# Fitting an antibody to an ArnR1-like domain

The target is an ArnR1-like winged helix-turn-helix domain-containing protein from the Asgard archaea, possibly just one domain of it. Its site spans helices, strands and connecting loops, and the binder is an antibody Fv.

Target sequence: MLEKEKVIIDVLDIFVSARRGLAFSDIMFQLNDIYQSRGAMMEKSLLEDIMNDLTMQGHLNKFKVGTVDTWKITEEGEDYFYSM

Starting design: VH: DVQLQESGPSLVKPSQTLSLTCSVTGDSVSDGRWSWIRKFPGNRLEYMGYVQSDDDTGYNPSLKSRISITRDTSKNQYYLDLNSVTTEDTATYYCANRAFRYWGQGTLVTVSA VL: DIVLTQSPATLSVTPGNSVSLSCRASQSVILLLHWYQQKSHESPRLLIKYAKKLESGIPSRFSGSGSGTDFTLSINSVETEDFGMYFCQQQNSMPFTFGGGTKLEIK

This is the structural model for those sequences.
């Protein structure tokens, strides 16, 4: 079972490393790649919860590219990541 | 340097709408999150809400039926509208950026008949 | 709502002495706890973010510690300009609640 706090760190790491907008499917794909190698599976509902929390907290900025919901790291999200 | 400045009436009558403007320089209100906070007599601070990208908003549930936060990117301003005010809404109102690093000077709004 | 309880409500100190201010959250806020100073007739000033990270331009005599529910702001060798109100705030979940404040005053 994946601990939410540790998944938050991995989500932030992906966004900080990418430094561009990412769709939910991009994040889900990268997390599945990481957790499959560790014998675990990323639950969609957990990632949705984490993405919503990080957006509400101001750590991610959500916007649309066409019709697709897209997120990008904020300066505050970087600060949070490096504080953890 | 980022600067925020509140403006609007200092006196509002009960049942009216309190409307405030935050003017921003040194940053764009089209990017990031922009917040309203108020301080009641007795040093109690209350987070009111924000507006952010795509005019997405988040409000304190205690205010959700009365509050509206909007922005005008062409003027680089964002706004607070608080409907149906009572004397309990008397407070100093602040605008602040996403990081709460920059705050306006605050504006006292008194609600009195 | 997450309730933040600050103690003591008032702290009297002689300049040069060190103090610690407490903030306790009614549920975990992880590291999403920030500290502000507010002097009379001024806007709040960010001191510490993410429980422990000193904001740029803030004197190093300020420090923060804690995680989860128990947090501390420490001021080493209090100076006269440090007197005023201190607030903690959580940003884990809406509404982003503040503590009731600690007044730091000259003894």
């Amino acid at each position: 079972m994946l601990e939410k706090e540790k998944v938050i760190i991995d989500v932030l790491d992906i966004f900080v490393s990418a430094r561009r907008g990412l769709a939910f499917s991009d994040i889900m794909f990268q997390l599945n790649d990481i957790y499959q190698s560790r014998g675990a599976m990323m639950e969609k509902s957990l990632l949705e919860d984490i993405m919503n929390d990080l957006t509400m907290q101001g750590h991610l900025n959500k916007f649309k590219v066409g019709t697709v919901d897209t997120w990008k790291i904020t300066e505050e999200g970087e600060d949070y990541f490096y504080s953890m | 340097d980022v600067q925020l400045q509140e403006s609007g009436p200092s006196l509002v009558k009960p049942s009216q709408t309190l409307s405030l403007t935050c003017s921003v320089t040194g940053d764009s209100v089209s990017d990031g999150r922009w917040s309203w906070i108020r301080k009641f007599p007795g040093n109690r601070l209350e987070y009111m809400g924000y507006v952010q990208s795509d005019d997405d908003t988040g409000y304190n549930p205690s205010l959700k039926s009365r509050i509206s936060i909007t922005r005008d990117t062409s003027k680089n301003q964002y706004y607070l509208d608080l409907n149906s005010v009572t004397t309990e809404d008397t407070a100093t109102y602040y605008c602040a950026n996403r990081a709460f690093r920059y705050w306006g000077q605050g504006t006292l709004v008194t609600v009195s008949a | 709502d997450i309730v933040l309880t600050q103690s003591p409500a008032t702290l009297s100190v002689t300049p040069g002495n060190s103090v610690s201010l407490s903030c306790r959250a009614s549920q975990s806020v992880i590291l999403l706890l920030h500290w502000y100073q507010q002097k009379s007739h001024e806007s709040p000033r960010l001191l510490i973010k993410y429980a422990k990270k000193l904001e740029s331009g803030i004197p190093s005599r300020f420090s923060g510690s804690g995680s989860g529910t128990d947090f501390t702001l420490s001021i080493n060798s209090v100076e006269t300009e440090d007197f005023g109100m201190y607030f903690c705030q959580q940003q884990n979940s809406m509404p982003f609640t503040f503590g009731g404040g600690t007044k730091l005053e000259i003894k």

All structures and outcomes here are a model's predictions, plausible but never measured. Numbering is sequential along each chain. Antibody residues are marked heavy-chain or light-chain; all others are the target's.

## Variant 1

What do heavy-chain p.Ser53His and p.Arg98Glu do alongside light-chain p.Ile30Tyr and p.Tyr50Val? The serine hydrogen-bonds to Asn61, the arginine salt-bridges Glu76, and the isoleucine grazes Glu5. Light-chain Tyr50, in CDR-L2, hydrogen-bonds to His59 and the Glu76 backbone while lying against Asp79, Tyr80 and Ser83.

Predicted binding is much weaker. The valine reaches only Ser83, and the new glutamate probably repels Glu76.

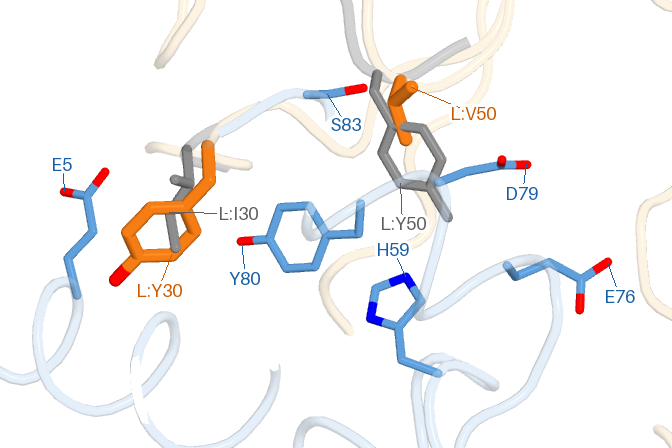
Light-chain p.Tyr50Val and p.Ile30Tyr near Glu5, His59 and Tyr80, with old side chains gray, new ones orange and target residues blue. Throughout, dashed lines are the polar contacts of just the one model drawn; some don't hold up in repeat predictions, and the text doesn't count them.

## Variant 2

How does heavy-chain p.Asp54Glu fare with light-chain p.Leu32Ala, p.Gln91Lys and p.Ser93Tyr? The aspartate bonds to the Lys64 backbone, the leucine contacts Gln57, His59 and Tyr80, and the others skim Gln57 and Met56.

The variant is inferior by the score. The aspartate's bond, the leucine's packing and the Asn61 bond disappear, probably outweighing one added bond to Gln57.

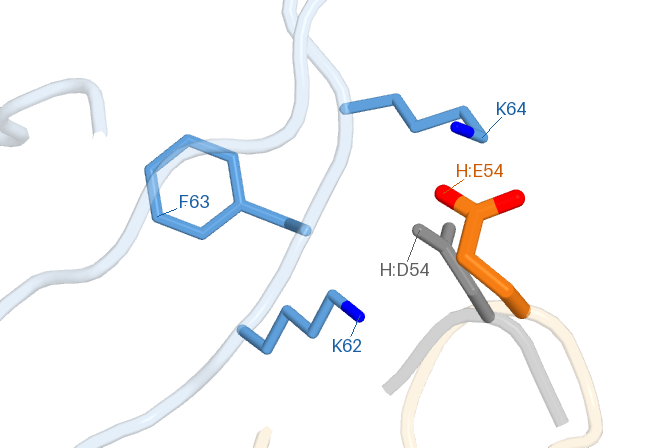
Heavy-chain p.Asp54Glu beside Lys62, Phe63 and Lys64.

## Variant 3

What about heavy-chain p.Arg33Phe and p.Arg98Gly with light-chain p.Tyr50Gln? The first arginine bonds to the Met56 and Gln57 backbone, the second pairs with Glu76, and the tyrosine bonds to His59.

This is predicted to be severely damaging. No reliable pose emerges, perhaps because three polar attachments change together.

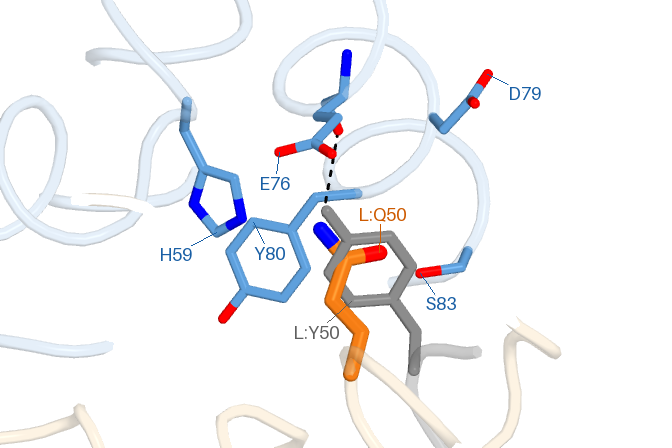
Light-chain p.Tyr50Gln with His59, Glu76 and Tyr80.

## Variant 4

What follows from heavy-chain p.Arg33Gln and p.Asp54Glu plus light-chain p.Lys53Met? The arginine and aspartate bond to target backbone, and the lysine salt-bridges Asp79.

Predicted binding is stronger, making this the best design so far. Heavy-chain Gln33, in CDR-H1, keeps the Met56 bond, the methionine rests on Asp79 and Ser83, and the glutamate makes little contact. Heavy-chain Tyr50 also gains packing on Met56. A neutral amide may satisfy the backbone without the cost of burying a charge, though no mutation is isolated.

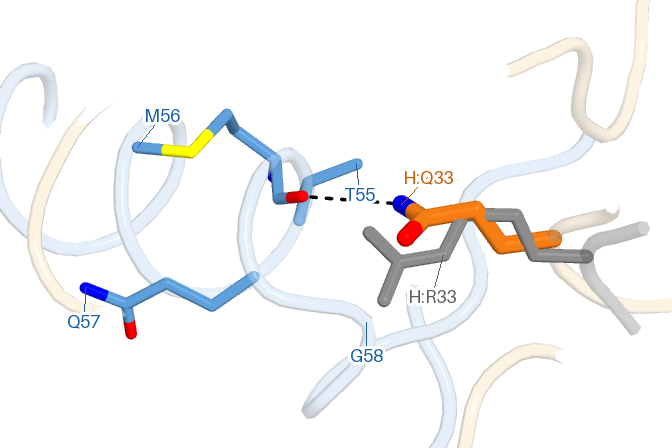
Heavy-chain p.Arg33Gln beside Thr55, Met56 and Gln57.

## Variant 5

Where do light-chain p.Leu32Arg, p.Tyr50Phe and p.Phe96Pro lead? The original residues contact Tyr80, His59 and Met56, respectively.

They are predicted to impair binding greatly, and the model cannot place the antibody with confidence. Lost hydrophobic cover and a missing hydroxyl could both contribute.

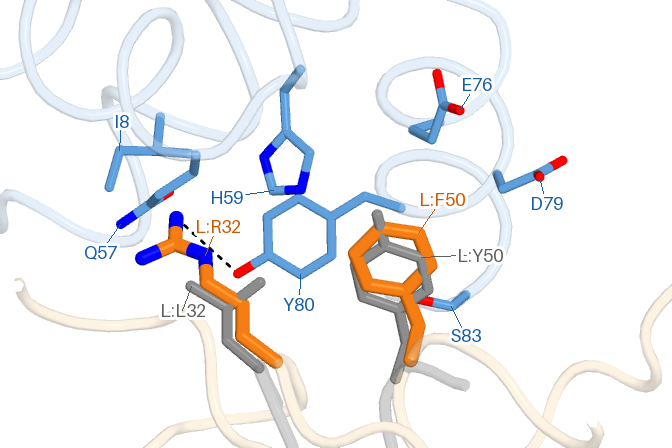
Light-chain p.Tyr50Phe and p.Leu32Arg near His59 and Tyr80.

## Variant 6

And light-chain p.Tyr50Phe with heavy-chain p.Tyr50His and p.Arg101Leu? The light-chain tyrosine bonds to His59 and Glu76, the heavy-chain one covers Met56, and the arginine salt-bridges Glu75.

Predicted binding is far weaker. Phenylalanine preserves the ring's packing but neither hydrogen bond, suggesting that the hydroxyl matters. However, the Glu75 bridge and most of that Met56 packing also go.

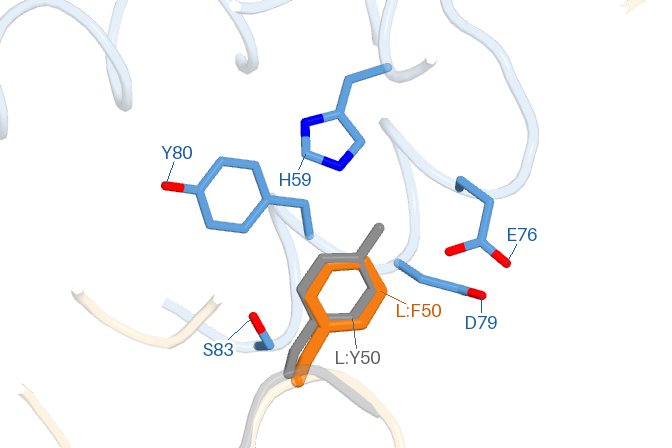
Light-chain p.Tyr50Phe among His59, Glu76, Asp79 and Tyr80.

## Variant 7

What happens with heavy-chain p.Gln33Asn and p.Ala99Phe plus light-chain p.Ile30Leu and p.Tyr50Trp? In order, the originals contact Met56, Glu76, Glu5 and the surface around His59.

The result is markedly inferior by the score. Tryptophan bonds to His59 but not the Glu76 backbone, and the shorter asparagine loses its Met56 bond. Heavy-chain Arg98 loses packing on Thr74 and Glu76, possibly displaced by the added bulk.

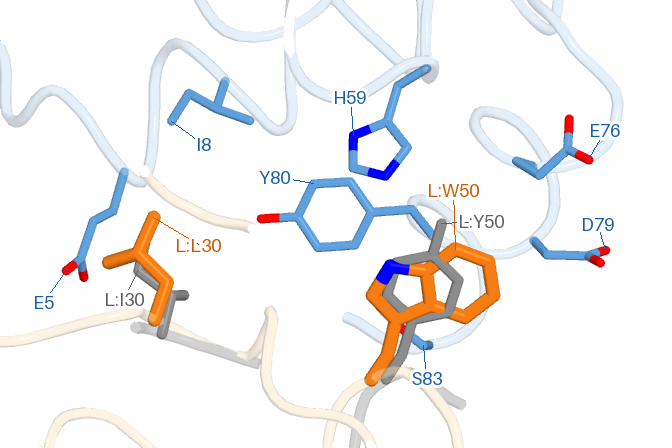
Light-chain p.Tyr50Trp and p.Ile30Leu near Glu5, His59 and Glu76.

## Variant 8

How do heavy-chain p.Gly32Arg, p.Tyr50Arg and p.Ala99Gly compare? The glycine brushes Asn61, the tyrosine covers Met56, and the alanine meets Glu76.

They are predicted to impair binding. All three replacements make only glancing contact, and neighbouring residues lose bonds to Met56 and Asn61, which likely explains the decline.

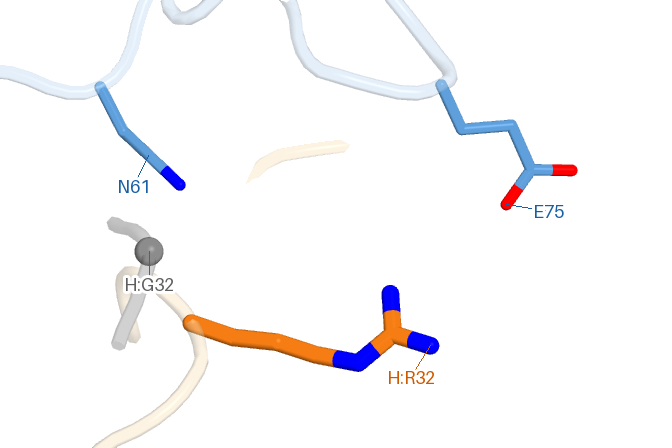
Heavy-chain p.Gly32Arg with Asn61 and Glu75.

## Variant 9

What comes of heavy-chain p.Tyr50Asp and p.Arg98Phe with light-chain p.Leu32Tyr and p.Tyr50Leu? The originals engage Met56, Glu76, Tyr80 and His59, respectively.

The combination is predicted to be highly damaging, with no dependable pose. Neither phenylalanine nor leucine can supply the polar bonds it displaces, a plausible cause.

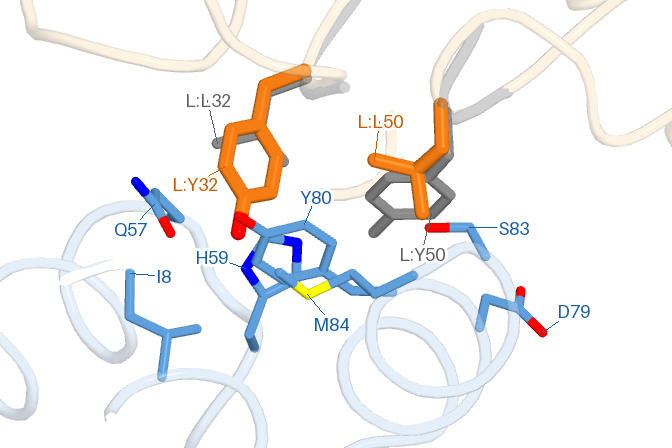
Light-chain p.Tyr50Leu and p.Leu32Tyr near His59 and Tyr80, laid onto the earlier design's pose.

## Variant 10

What is the effect of heavy-chain p.Gln33Tyr with light-chain p.Ile30Tyr, p.Gln91Tyr and p.Asn92Ser? The heavy-chain glutamine bonds to Met56, the isoleucine touches Glu5, and the last two bond to Gln57.

Predicted binding is much weaker. Light-chain Tyr91 loses its bond, yet heavy-chain Tyr33 gains contacts with Thr55 and Gly58. The contacts do not explain so large a drop.

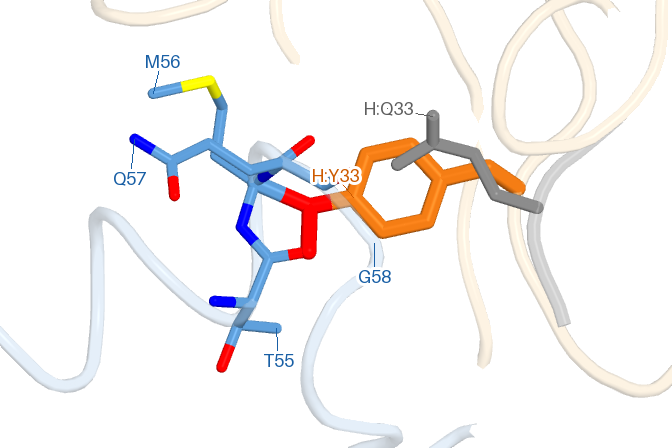
Heavy-chain p.Gln33Tyr beside Thr55, Met56 and Gly58.

## Variant 11

What does heavy-chain p.Arg98Gln do with light-chain p.Leu31Val and p.Gln91Ile? The CDR-H3 arginine salt-bridges Glu76, the leucine contacts Ser83 and Met84, and the glutamine bonds to the Gln57 backbone.

This variant is predicted to be advantageous and becomes the best design so far. Heavy-chain Gln98 bonds to both Glu76 and the Gly58 backbone, the valine settles against Tyr80, and the isoleucine only grazes the target. An amide can donate and accept hydrogen bonds, which may compensate for the salt bridge, although the credit cannot be divided.

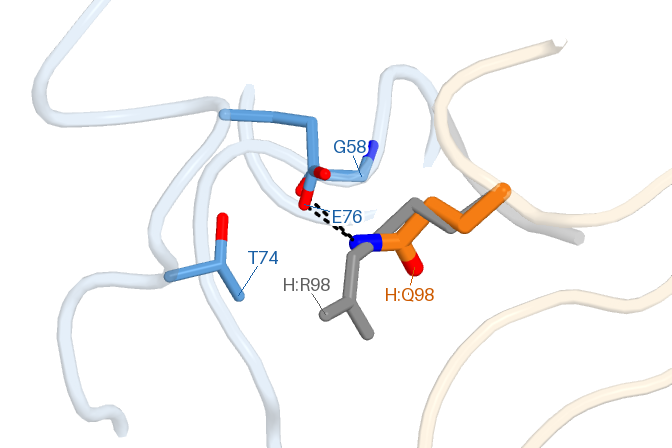
Heavy-chain p.Arg98Gln with Gly58, Thr74 and Glu76.

## Variant 12

How about heavy-chain p.Gln98Leu with light-chain p.Ile30Pro, p.Tyr50Leu and p.Ile91Val? The glutamine and tyrosine bond to Gly58, His59 and Glu76 between them; the isoleucines meet Glu5 and skim Gln57.

These are predicted to impair binding substantially. Proline loses contact, and both leucines pack without hydrogen bonds, probably leaving polar target groups unsatisfied.

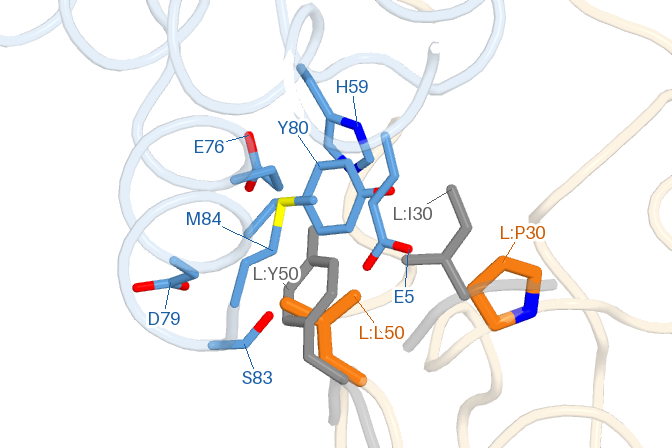
Light-chain p.Tyr50Leu and p.Ile30Pro near Glu5, Asp79 and Tyr80.

## Variant 13

What changes with light-chain p.Met53Glu, p.Ile91Ser and p.Asn92His? The methionine lies on Asp79 and Ser83, the isoleucine skims Gln57 and His59, and the asparagine's backbone bonds to Gln57.

The variant is far inferior by the score. The backbone bond survives, but the glutamate loses contact with Asp79, plausibly through like-charge repulsion.

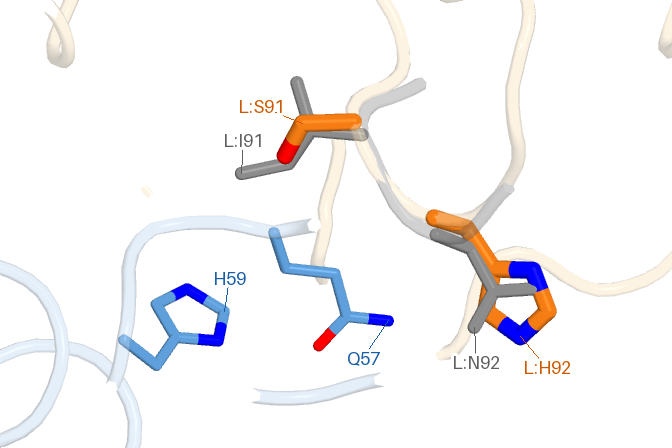
Light-chain p.Asn92His and p.Ile91Ser beside Gln57 and His59.

## Variant 14

What results from heavy-chain p.Gln52Asn, p.Ser53Asn and p.Gly58Leu, all in CDR-H2, with light-chain p.Leu32Ala? The glutamine brushes Thr55, the serine bonds to Asn61, the glycine has no lasting contact, and the leucine meets Tyr80.

They are predicted to improve binding, giving a new best design so far. Heavy-chain Asn53 bonds to Asn61 and the Lys62 backbone, heavy-chain Leu58 covers Met56, and heavy-chain Tyr50 gains a bond to the Met56 backbone. These gains seem to outweigh the contact surrendered at the other two positions.

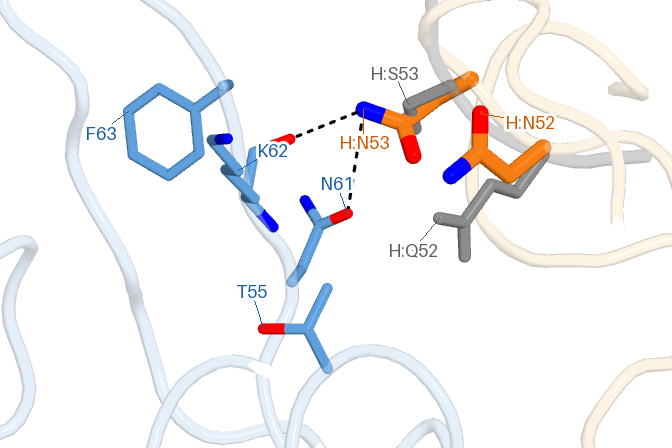
Heavy-chain p.Ser53Asn and p.Gln52Asn near Thr55, Asn61 and Lys62.

## Variant 15

How does heavy-chain p.Tyr50Arg combine with light-chain p.Tyr50Asp and p.Lys52Arg? The tyrosines bond to Met56 and His59, respectively, and the lysine to the Ser83 backbone.

Predicted binding is weaker. Light-chain Arg52 preserves its bond, but both tyrosines' bonds vanish, and the aspartate sits close to Asp79, where repulsion is likely.

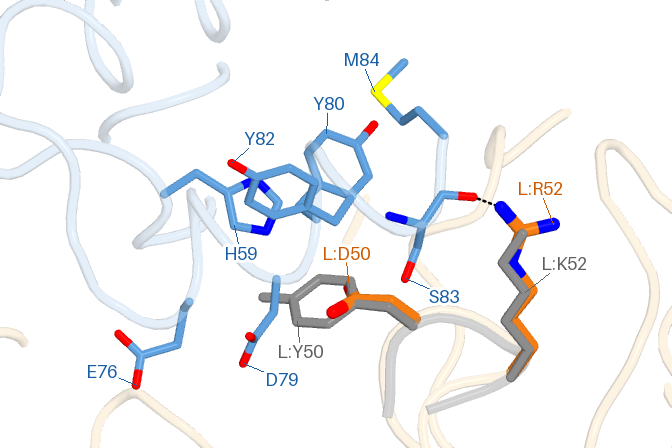
Light-chain p.Tyr50Asp and p.Lys52Arg near Asp79, Tyr80 and Ser83.

## Variant 16

What do heavy-chain p.Glu54Asp and p.Gln98Lys yield with light-chain p.Tyr50Arg and p.Met53Ser? The originals contact Lys62, Gly58 and Glu76, His59, and Asp79, respectively.

The set is predicted to be very damaging and gives no trustworthy pose. Positive charge near this acidic patch apparently cannot replace specific bonds and packing.

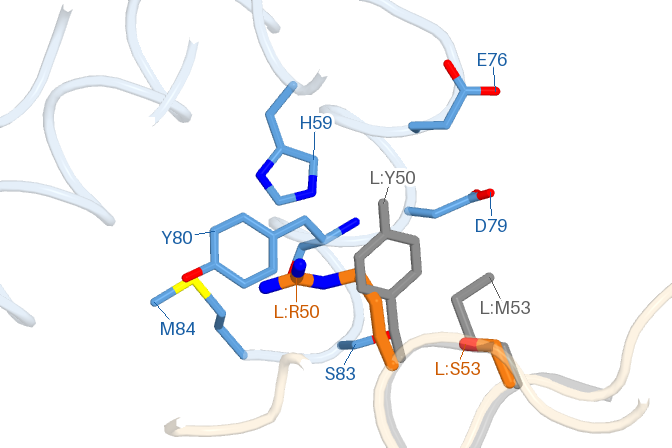
Light-chain p.Tyr50Arg and p.Met53Ser near His59 and Asp79, laid onto the earlier design's pose.

## What the target wants

Variant 14, which carries forward the mutations of variants 4 and 11, is best overall. Its predicted binding is far stronger than the starting design's, and its interface is modelled confidently.

Final design: VH: DVQLQESGPSLVKPSQTLSLTCSVTGDSVSDGQWSWIRKFPGNRLEYMGYVNNEDDTLYNPSLKSRISITRDTSKNQYYLDLNSVTTEDTATYYCANQAFRYWGQGTLVTVSA VL: DIVLTQSPATLSVTPGNSVSLSCRASQSVIVALHWYQQKSHESPRLLIKYAKMLESGIPSRFSGSGSGTDFTLSINSVETEDFGMYFCQQINSMPFTFGGGTKLEIK

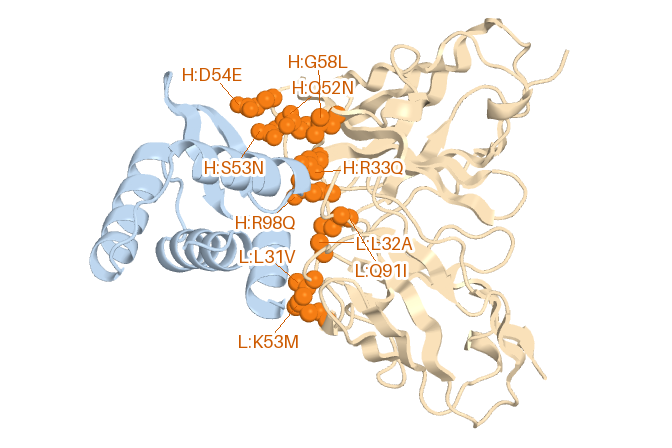
The final complex, target pale blue and binder pale orange, with side chains that differ from the start as orange spheres.

The predictions favor keeping light-chain Tyr50, whose ring packs and whose hydroxyl can bond around His59 and Glu76. Every variant replacing it fares worse, though none changes it alone.

They also favor neutral amides facing exposed backbone: heavy-chain Gln33 at Thr55 and Met56, heavy-chain Asn53 at Asn61 and Lys62, and heavy-chain Gln98 at Gly58 and Glu76. Met56 suits hydrophobic cover from heavy-chain Leu58, light-chain Met94 and light-chain Phe96, while light-chain Val31 covers Tyr80 and Met84. Salt bridges remain from heavy-chain Arg101 to Glu75 and light-chain Lys49 to Asp79.

The predictions disfavor acidic side chains facing Glu76 or Asp79, arginine in place of heavy-chain Tyr50, and nonpolar replacements at heavy-chain position 98.